The target is a ProQ/FINO family protein from Yersinia.

Target sequence: MSIMQGDWPALFNSQQPRLMTINIREDFYHDTERRALPLSHKVLCRCLRAITRSPNYLSQILMDAPRYDLDGVAHGQVTGQEYQYALECLAKMN

Starting nanobody, numbered sequentially rather than by an antibody scheme: QVQLVESGGGSVQAGGSLRLSCAASGSISDIEVYGWFRQAPGKEREGVAALLTIGGSTYYADSVKGRFTVSLDNAKNTVYLQMNSLKPEDTALYYCAADQTPLTRNLLSTGYAYWGQGTQVTVSA

Modelled complex:
């Protein structure tokens, strides 16, 4: 998370990362290339995996919760399938 | 890295069945979703089915719901696609794909991190 806070503060400037839009990984890839940031796709994927698997992120995946793009603009909502997957991930951690 | 090797493709008459296999190897402990995709000649690659490794939840394209079933054998690290009631429009090169961050993607979109070489399925009228 700390690696990404400086480059995408609209998503990572809080104690808790915001729920991200579906397909945001491709947006990170494109934005990294456009801005010539020193972040590989491999590093981005590892960071995203760590963030999205964290209890702090998973606990926010509630029915109809809004999702946010790189600029902090709300696009889309949590679906029942996404909510169920989050519950399954949290249960496996215990 | 992750290697994916598909098998089980072939030719079958309409109404028939085939089962595709995808053997996964390498650094697979971080894989959280497997997907099946297909590409017909002259068309874009499209998502067919996806399976989440935690909980086993499955997702299907509308065109294959009720006919195709995706499953995972954890002991063999092998993903299957059972294809029943096959139609000529199912003719395509079928790809297995794997990804680490399913919560940041559309499970039927082509943005998966790892891909196999594909196996051909041909359905004759």
């Amino acid at each position: 998370m700390s690696i990404m806070q400086g480059d995408w503060p609209a998503l990572f400037n809080s104690q808790q990362p915001r729920l991200m839009t579906i397909n945001i990984r491709e947006d990170f890839y494109h934005d990294t290339e456009r801005r010539a940031l020193p972040l590989s796709h491999k590093v981005l994927c590892r960071c995203l995996r760590a963030i999205t698997r964290s209890p702090n992120y998973l606990s926010q995946i509630l029915m109809d919760a809004p999702r946010y793009d790189l600029d902090g603009v709300a696009h889309g909502q949590v679906t029942g399938q996404e909510y169920q997957y989050a519950l399954e991930c949290l249960a496996k951690m215990n | 890295q992750v290697q994916l090797v598909e098998s089980g493709g072939g030719s079958v008459q309409a109404g028939g069945s085939l089962r595709l296999s995808c053997a996964a190897s390498g650094s697979i402990s971080d894989i959280e979703v497997y997907g099946w995709f297909r590409q017909a000649p002259g068309k874009e690659r499209e998502g067919v089915a996806a399976l989440l490794t935690i909980g086993g939840s499955t997702y299907y394209a509308d065109s294959v719901k009720g006919r195709f079933t995706v499953s995972l054998d954890n002991a063999k690290n092998t993903v299957y696609l059972q294809m029943n009631s096959l139609k000529p429009e199912d003719t395509a090169l079928y790809y297995c794909a794997a990804d680490q961050t399913p919560l940041t993607r559309n499970l039927l979109s082509t943005g998966y991190a790892y891909w196999g070489q594909g196996t051909q399925v041909t359905v004759s009228a």

All structures and outcomes here are computed predictions, and none has been tested in an experiment.

## Design 1: Serine to threonine in CDR2

Gain, loss or no change in predicted binding from the binder edit S57T?

Prediction: Loss. In the parent sequence (the best design so far), S57 only grazes the target's E88. Threonine adds just a methyl group, yet the variant cannot be placed on the target with confidence. That faint original contact does not explain why.

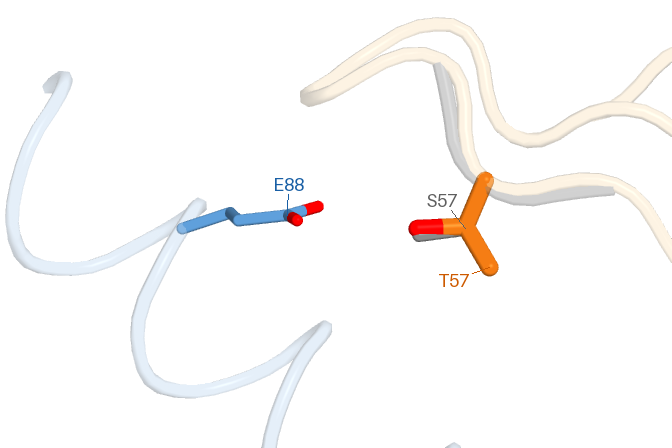
S57T laid onto the parent sequence's pose, with the old side chain in gray, the new one in orange and target E88 in blue. In every panel, a dashed line is a polar contact in that particular model; the text goes by what most predictions agree on, which may be fewer bonds.

## Design 2: Phenylalanine and valine

What is the verdict on I54F with G111V: tighter, looser or the same predicted binding?

Prediction: Looser. The binder's I54, in CDR2, rests against target Y85, E88, C89 and K92, while its G111, in CDR3, makes a backbone hydrogen bond to target R25. The variant has no reliable pose. The ring may fit poorly, or valine may restrict a backbone that needs glycine's freedom, but the effects cannot be separated.

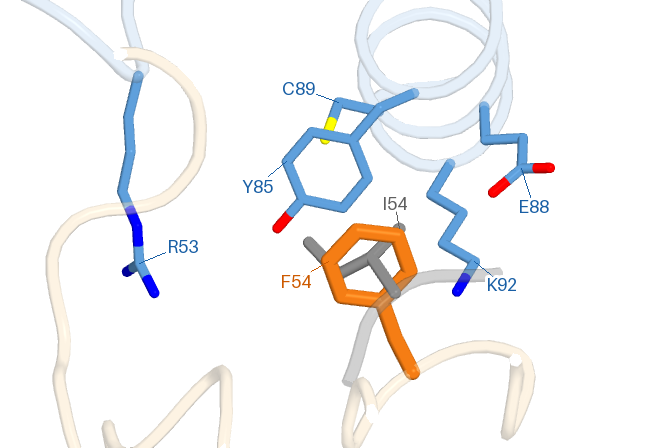
I54F with target R53, Y85, E88, C89 and K92.

## Design 3: Trading isomers

Do I54L and L103I together tend to improve or spoil predicted binding?

Prediction: They tend to spoil it. Both alter packing residues: I54 in CDR2, and L103 in CDR3, which lies against target T52, I61 and Y85. No convincing complex emerges afterward. Leucine and isoleucine differ only in branching, so shape probably matters at one or both positions.

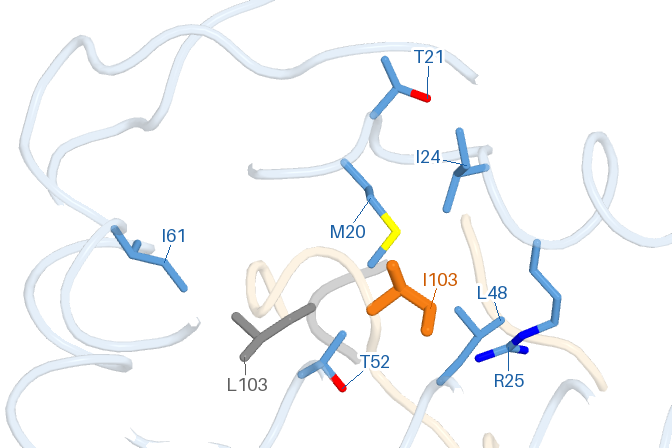
L103I with nearby target residues, including I24, L48, T52 and I61.

## Design 4: Arginine to isoleucine in CDR3

Would the R105I variant be preferred over the parent sequence?

Prediction: Yes, it is expected to bind better. The binder's R105 forms a salt bridge with target E26, but also sits near the like charge of target R25. Isoleucine only brushes target I22, N23 and R25, and the binder's neighboring T104 gains a backbone-to-backbone hydrogen bond with that arginine. Relief of repulsion and better backbone pairing may outweigh the lost salt bridge, at least in this sequence. R105I is carried forward.

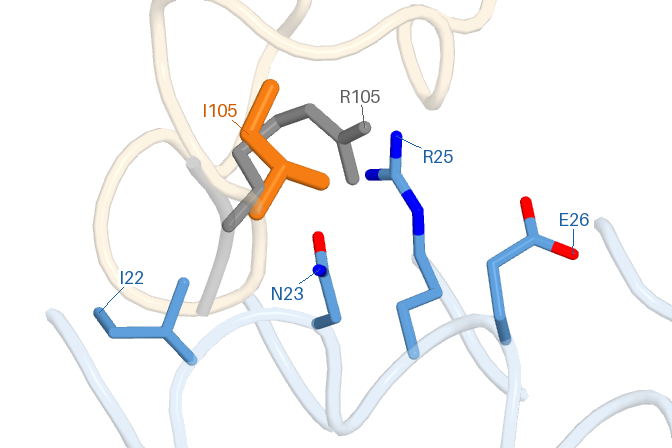
R105I with target I22, N23, R25 and E26.

## Design 5: Lysine at position 55

Is G55K likely to harm binding?

Prediction: Yes, it is likely harmful. G55, in CDR2, hardly reaches target E88. Lysine packs against that glutamate, though without a salt bridge. Elsewhere, the binder's E32 gains a salt bridge and its Q100 a backbone hydrogen bond, both to target R49, but its T104 loses backbone bonds to target I24 and R25. That lost pairing may cost more than the new contacts return.

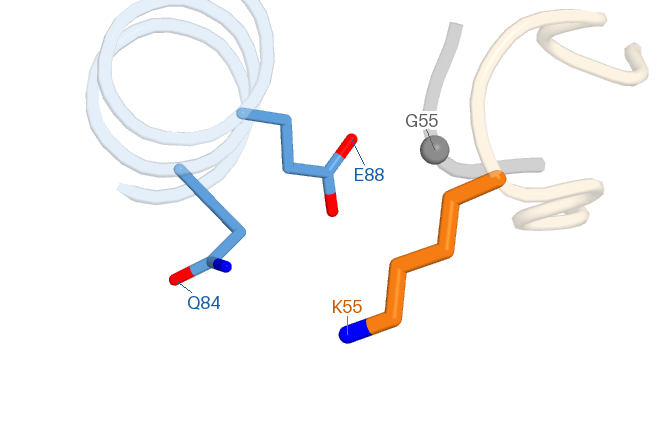
G55K with target Q84 and E88.

## Design 6: Smaller side chains in CDR3

Does L103A with Y112V bring a gain, a loss or no change in predicted binding?

Prediction: A large loss. Alanine removes most of the side chain that meets target T52, I61 and Y85, while valine replaces a tyrosine that only skims target R25. The variant finds no dependable pose. Losing leucine's hydrophobic packing is a plausible cause, although Y112V could also contribute.

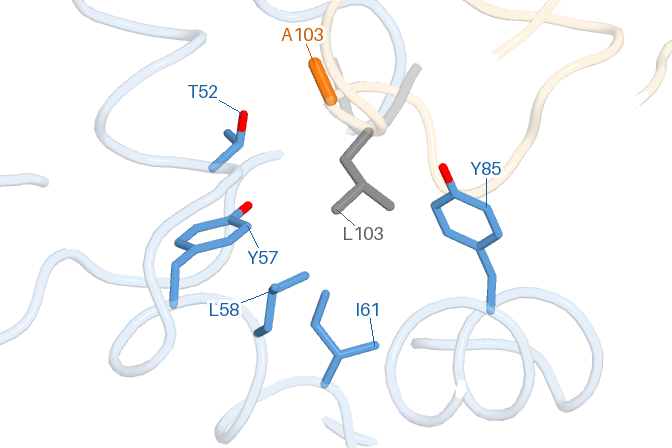
L103A with target T52, Y57, L58, I61 and Y85.

## Design 7: Tyrosines in CDR2

Tighter, looser or the same: how does modelled binding respond to G55Y with S57Y?

Prediction: Much looser. The original small residues make only glancing contact with target E88, and with tyrosines the binder's placement becomes uncertain. Bulky rings so close together may crowd the interface or distort the loop.

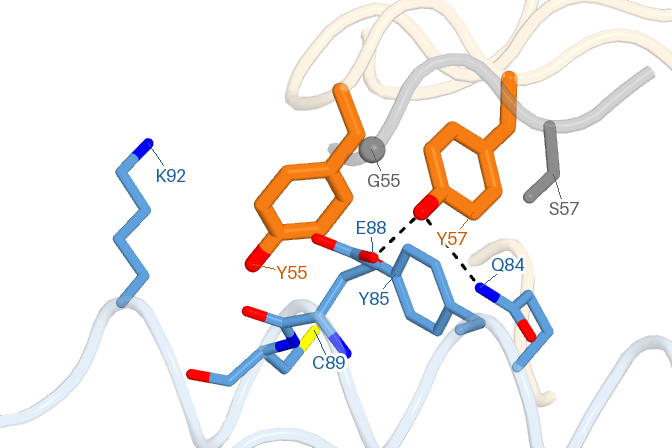
G55Y and S57Y with target Q84, Y85, E88, C89 and K92.

## Design 8: Editing CDR1 and CDR2

Does pairing E32Y with G55N tend to improve or spoil predicted binding?

Prediction: It tends to spoil it badly. E32, in CDR1, has a salt bridge to target R53 and a hydrogen bond to target Y85, and tyrosine cannot supply its charge. Asparagine, meanwhile, replaces the flexible glycine near target E88. With no trustworthy pose to inspect, either edit could be responsible.

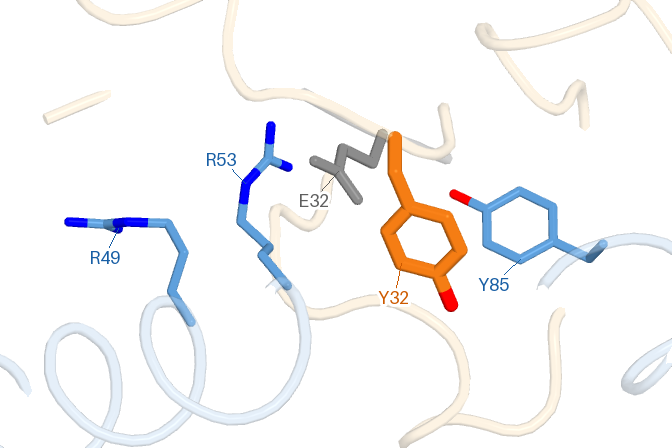
E32Y with target R49, R53 and Y85.

## Design 9: Amides in CDR3

Would a variant with T101N and A113Q be preferred over the parent sequence?

Prediction: Yes, it is modelled to bind better. The binder's T101 hydrogen-bonds to target R25 and leans on target R49, whereas N101 hydrogen-bonds to target T52. At binder position 113, glutamine packs against the R25 that alanine scarcely reached.

The binder's I54 loses contact with target C89, and its T104 loses backbone bonds to target I24 and R25, so those contacts appear replaceable. Both edits are kept, with the credit shared.

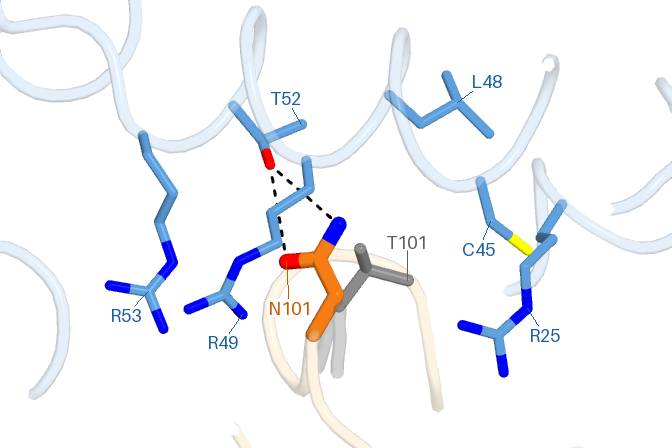
T101N with target R25, C45, L48, R49, T52 and R53.

## Design 10: Aspartate and leucine in CDR3

Gain, loss or no change in predicted binding from Q100D plus T104L?

Prediction: Gain. The binder's D100 retains glutamine's backbone hydrogen bond to target R49 and now packs against it too. Where T104 packed only against target I24, leucine also reaches target M20, R25, L48 and T52, preserving the backbone pairing with target N23.

Nearby, binder N101 settles against target T52 and binder L103 gains a backbone hydrogen bond to target R67, while binder N106 loses its bond to target N23. An acid among arginines and a leucine in a largely hydrophobic patch both seem well matched, and the pair is carried forward.

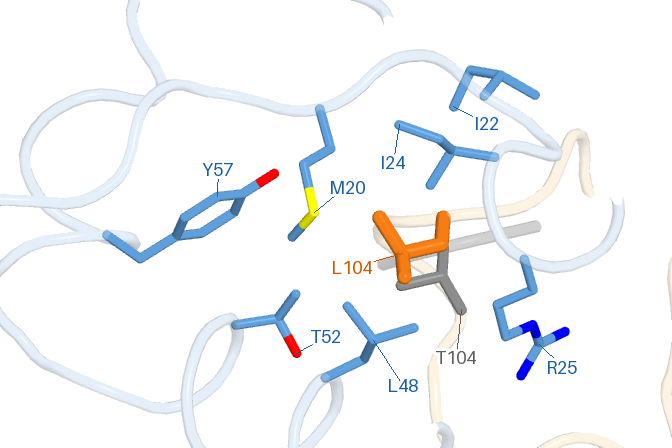
T104L with nearby target residues, including M20, I24, R25, L48 and T52.

## Design 11: Leucine at position 55

What is the verdict on G55L: tighter, looser or the same predicted binding?

Prediction: Looser. Leucine turns glycine's faint contact with target E88 into packing, but binder I54 loses its own contact with E88, and binder L103 comes off target I61. As with lysine, a side chain here seems to disturb contacts elsewhere, so G55 stays.

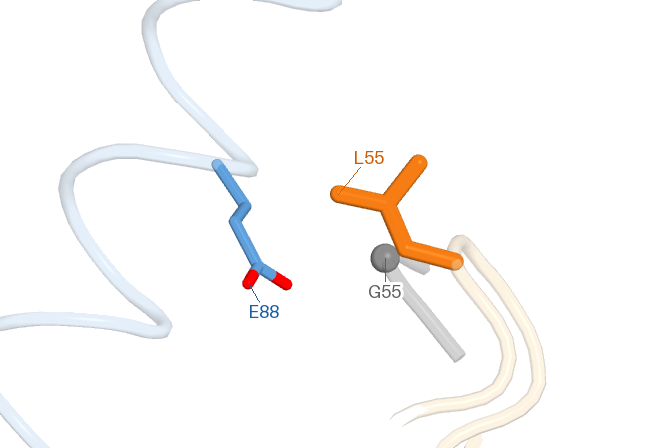
G55L with target E88.

## Design 12: Positions 105 and 113

Do I105R and Q113L together tend to improve or spoil predicted binding?

Prediction: They seem to do neither. The restored arginine bridges to target E26 and hydrogen-bonds to target N23, but again sits near the positive target R25. Leucine packs against R25 as glutamine did.

The binder's N106 and S109 gain hydrogen bonds to target N23, its L103 trades target I61 and R67 for L58, and its L104 leaves target R25. These shifts may cancel out, which suggests that arginine's cost at 105 depends on context. Neither edit is kept.

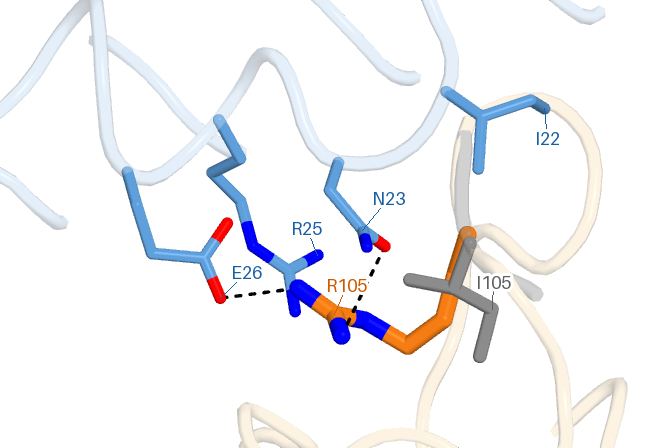
I105R with target I22, N23, R25 and E26.

## Design 13: Acid to amide

Is D99N likely to harm binding?

Prediction: Yes, it is likely very harmful. D99, in CDR3, forms a salt bridge with target R25. Asparagine has nearly the same shape but no charge, and makes only a hydrogen bond. Binder L104 also loses its packing against R25, while binder D100 gains a backbone hydrogen bond to target R53. So large an effect from a lone, conservative edit points to the charge itself.

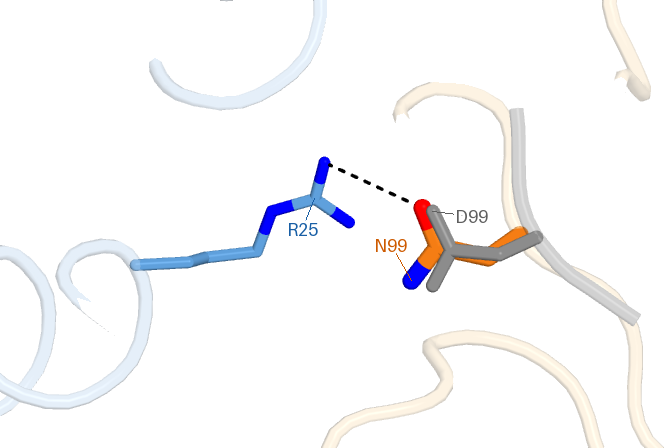
D99N with target R25.

## Design 14: Arginine in CDR2

Would the T53R variant be preferred over the parent sequence?

Prediction: Yes, it is expected to bind better. Neither threonine nor arginine at binder position 53 holds a lasting contact with the target, so the effect seems indirect. The binder's D30 gains a salt bridge and a backbone hydrogen bond to the target's own R53, and binder I54 regains target C89. Meanwhile, binder E32 loses its salt bridges to target R49 and R53 and its hydrogen bond to target Y85. The contacts do not show why this trade is favorable. T53R joins the parent sequence.

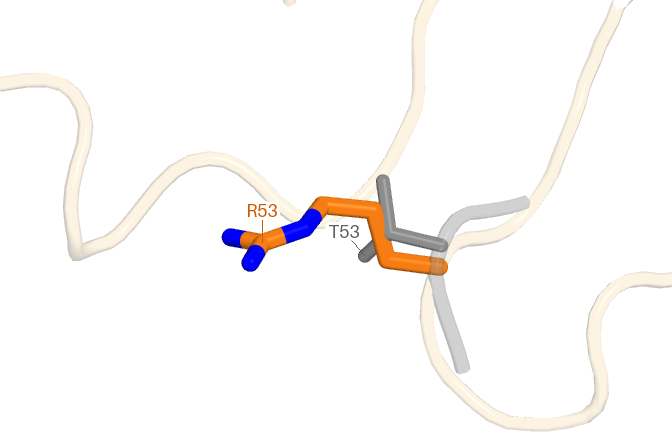
The binder's T53R, with no target residue close enough to draw.

## Design 15: Acids at 107 and 113

Does L107E with Q113D bring a gain, a loss or no change in predicted binding?

Prediction: A large loss. In CDR3, L107 rests against target Q81, while glutamate finds no stable partner. D113 replaces glutamine's packing and hydrogen bond at target R25 with a salt bridge, and hydrogen-bonds to target Y29. Binder S109 gains a bond to target N23, but binder D30 and D100 both let go of target R53. The new polar contacts apparently cannot cover these losses.

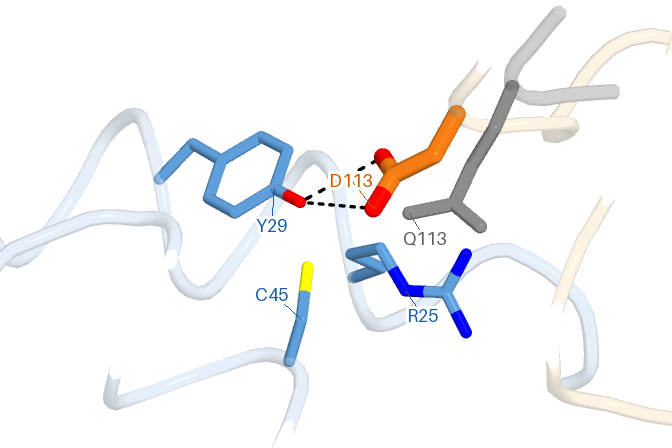
Q113D with target R25, Y29 and C45.

## Design 16: Leucines at 102 and 113

Tighter, looser or the same: how does modelled binding respond to P102L with Q113L?

Prediction: Much looser. The binder's L102 keeps proline's contact with target Y85 and adds target C89, while its L113 leaves target R25 for Y29 and C45. Binder E32, Y59 and L103 gain contacts, but binder D30 loses target R53 and binder L52 loses target Y85. Proline's rigidity may help shape CDR3, although neither edit is tested alone.

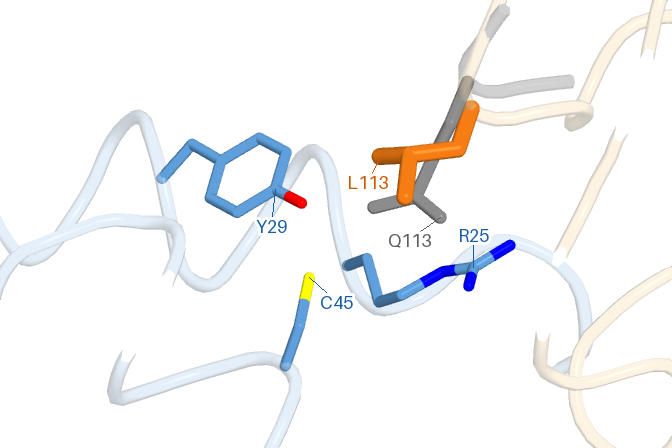
Q113L with target R25, Y29 and C45.

## Design 17: Around target Y85

Does combining L52I with P102Q tend to improve or spoil predicted binding?

Prediction: It tends to spoil it severely. Both binder positions touch target Y85 before and after, but binder I54 slips off that ring. Binder D30 again loses target R53, while binder E32 bridges to target R49 and R53 and binder D100 gains a backbone bond to target R49. This too fits a structural role for proline, though L52I may share the blame.

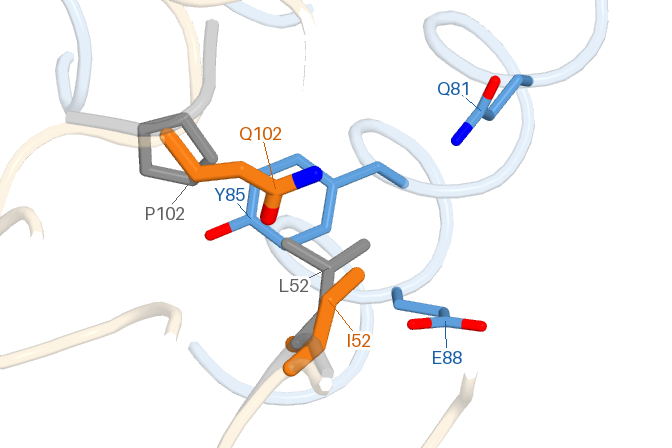
L52I and P102Q with target Q81, Y85 and E88.

## Design 18: A longer acid and a ring

Is D100E with G111F likely to harm binding?

Prediction: Yes, it is likely very harmful. In the current parent sequence, D100 forms salt bridges with target R25 and R49. Glutamate loses them, though it still packs against R49 and keeps the backbone bond to target R53. The binder's F111 preserves glycine's backbone bond to target R25 and adds packing against target N23 and E26. Binder E32 gains a salt bridge to target R53, while binder L104 loses target R25. The longer acid may misplace its charge, or the loop may need its glycine.

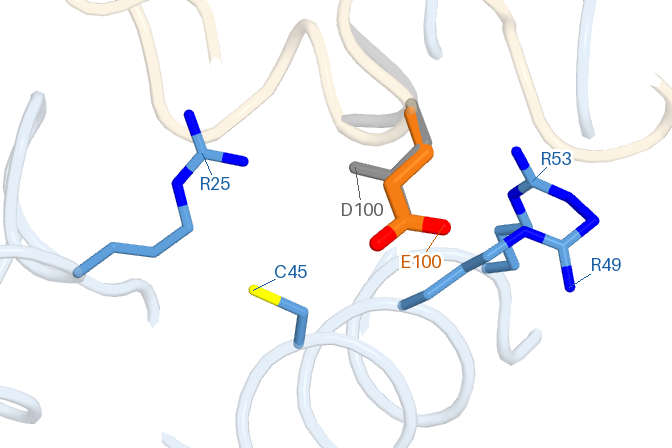
D100E with target R25, C45, R49 and R53.

## What this target wants

The best design overall is design 14, which carries T53R, Q100D, T101N, T104L, R105I and A113Q. It is predicted to bind far better than the starting nanobody, with a confidently modelled interface.

Final sequence: QVQLVESGGGSVQAGGSLRLSCAASGSISDIEVYGWFRQAPGKEREGVAALLRIGGSTYYADSVKGRFTVSLDNAKNTVYLQMNSLKPEDTALYYCAADDNPLLINLLSTGYQYWGQGTQVTVSA

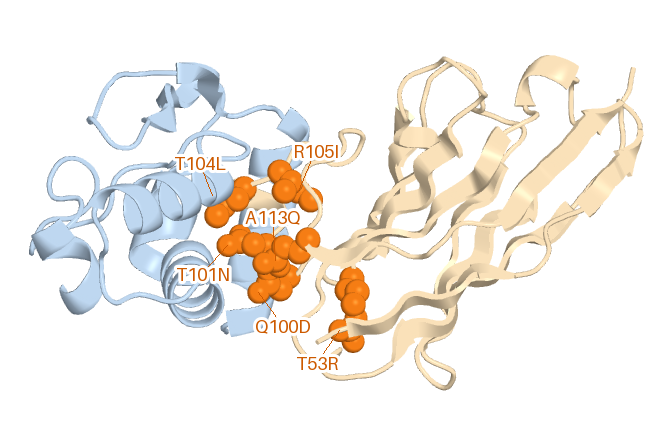
The final complex, with the target in pale blue, the binder in pale orange and side chains that differ from the start as orange spheres.

The predictions favor well-placed acids facing the target's R25, R49 and R53, supplied by the binder's D30, D99 and D100. The evidence is clearest for D99, where even an amide is a poor substitute. Polar side chains appear to suit binder positions 101 and 113, where asparagine hydrogen-bonds to target T52 and glutamine to target R25.

They also favor closely fitted hydrophobic packing: binder L104 in the patch around target M20, I24 and L48, binder L52, I54, P102 and L103 around target Y85, and binder L107 against target Q81. Much of this evidence comes from paired edits, so individual contributions are uncertain. On the binder, isoleucine at 105 and arginine at 53 each help as lone edits, despite little or no direct contact.

The predictions argue against replacing the binder's G55 and, less conclusively, its G111 or P102, and against enlarging S57 or reshaping I54 and L103. Above all, they favor preserving the aspartate salt bridges and the hydrophobic packing, since designs that add contacts while disturbing these often fare worse.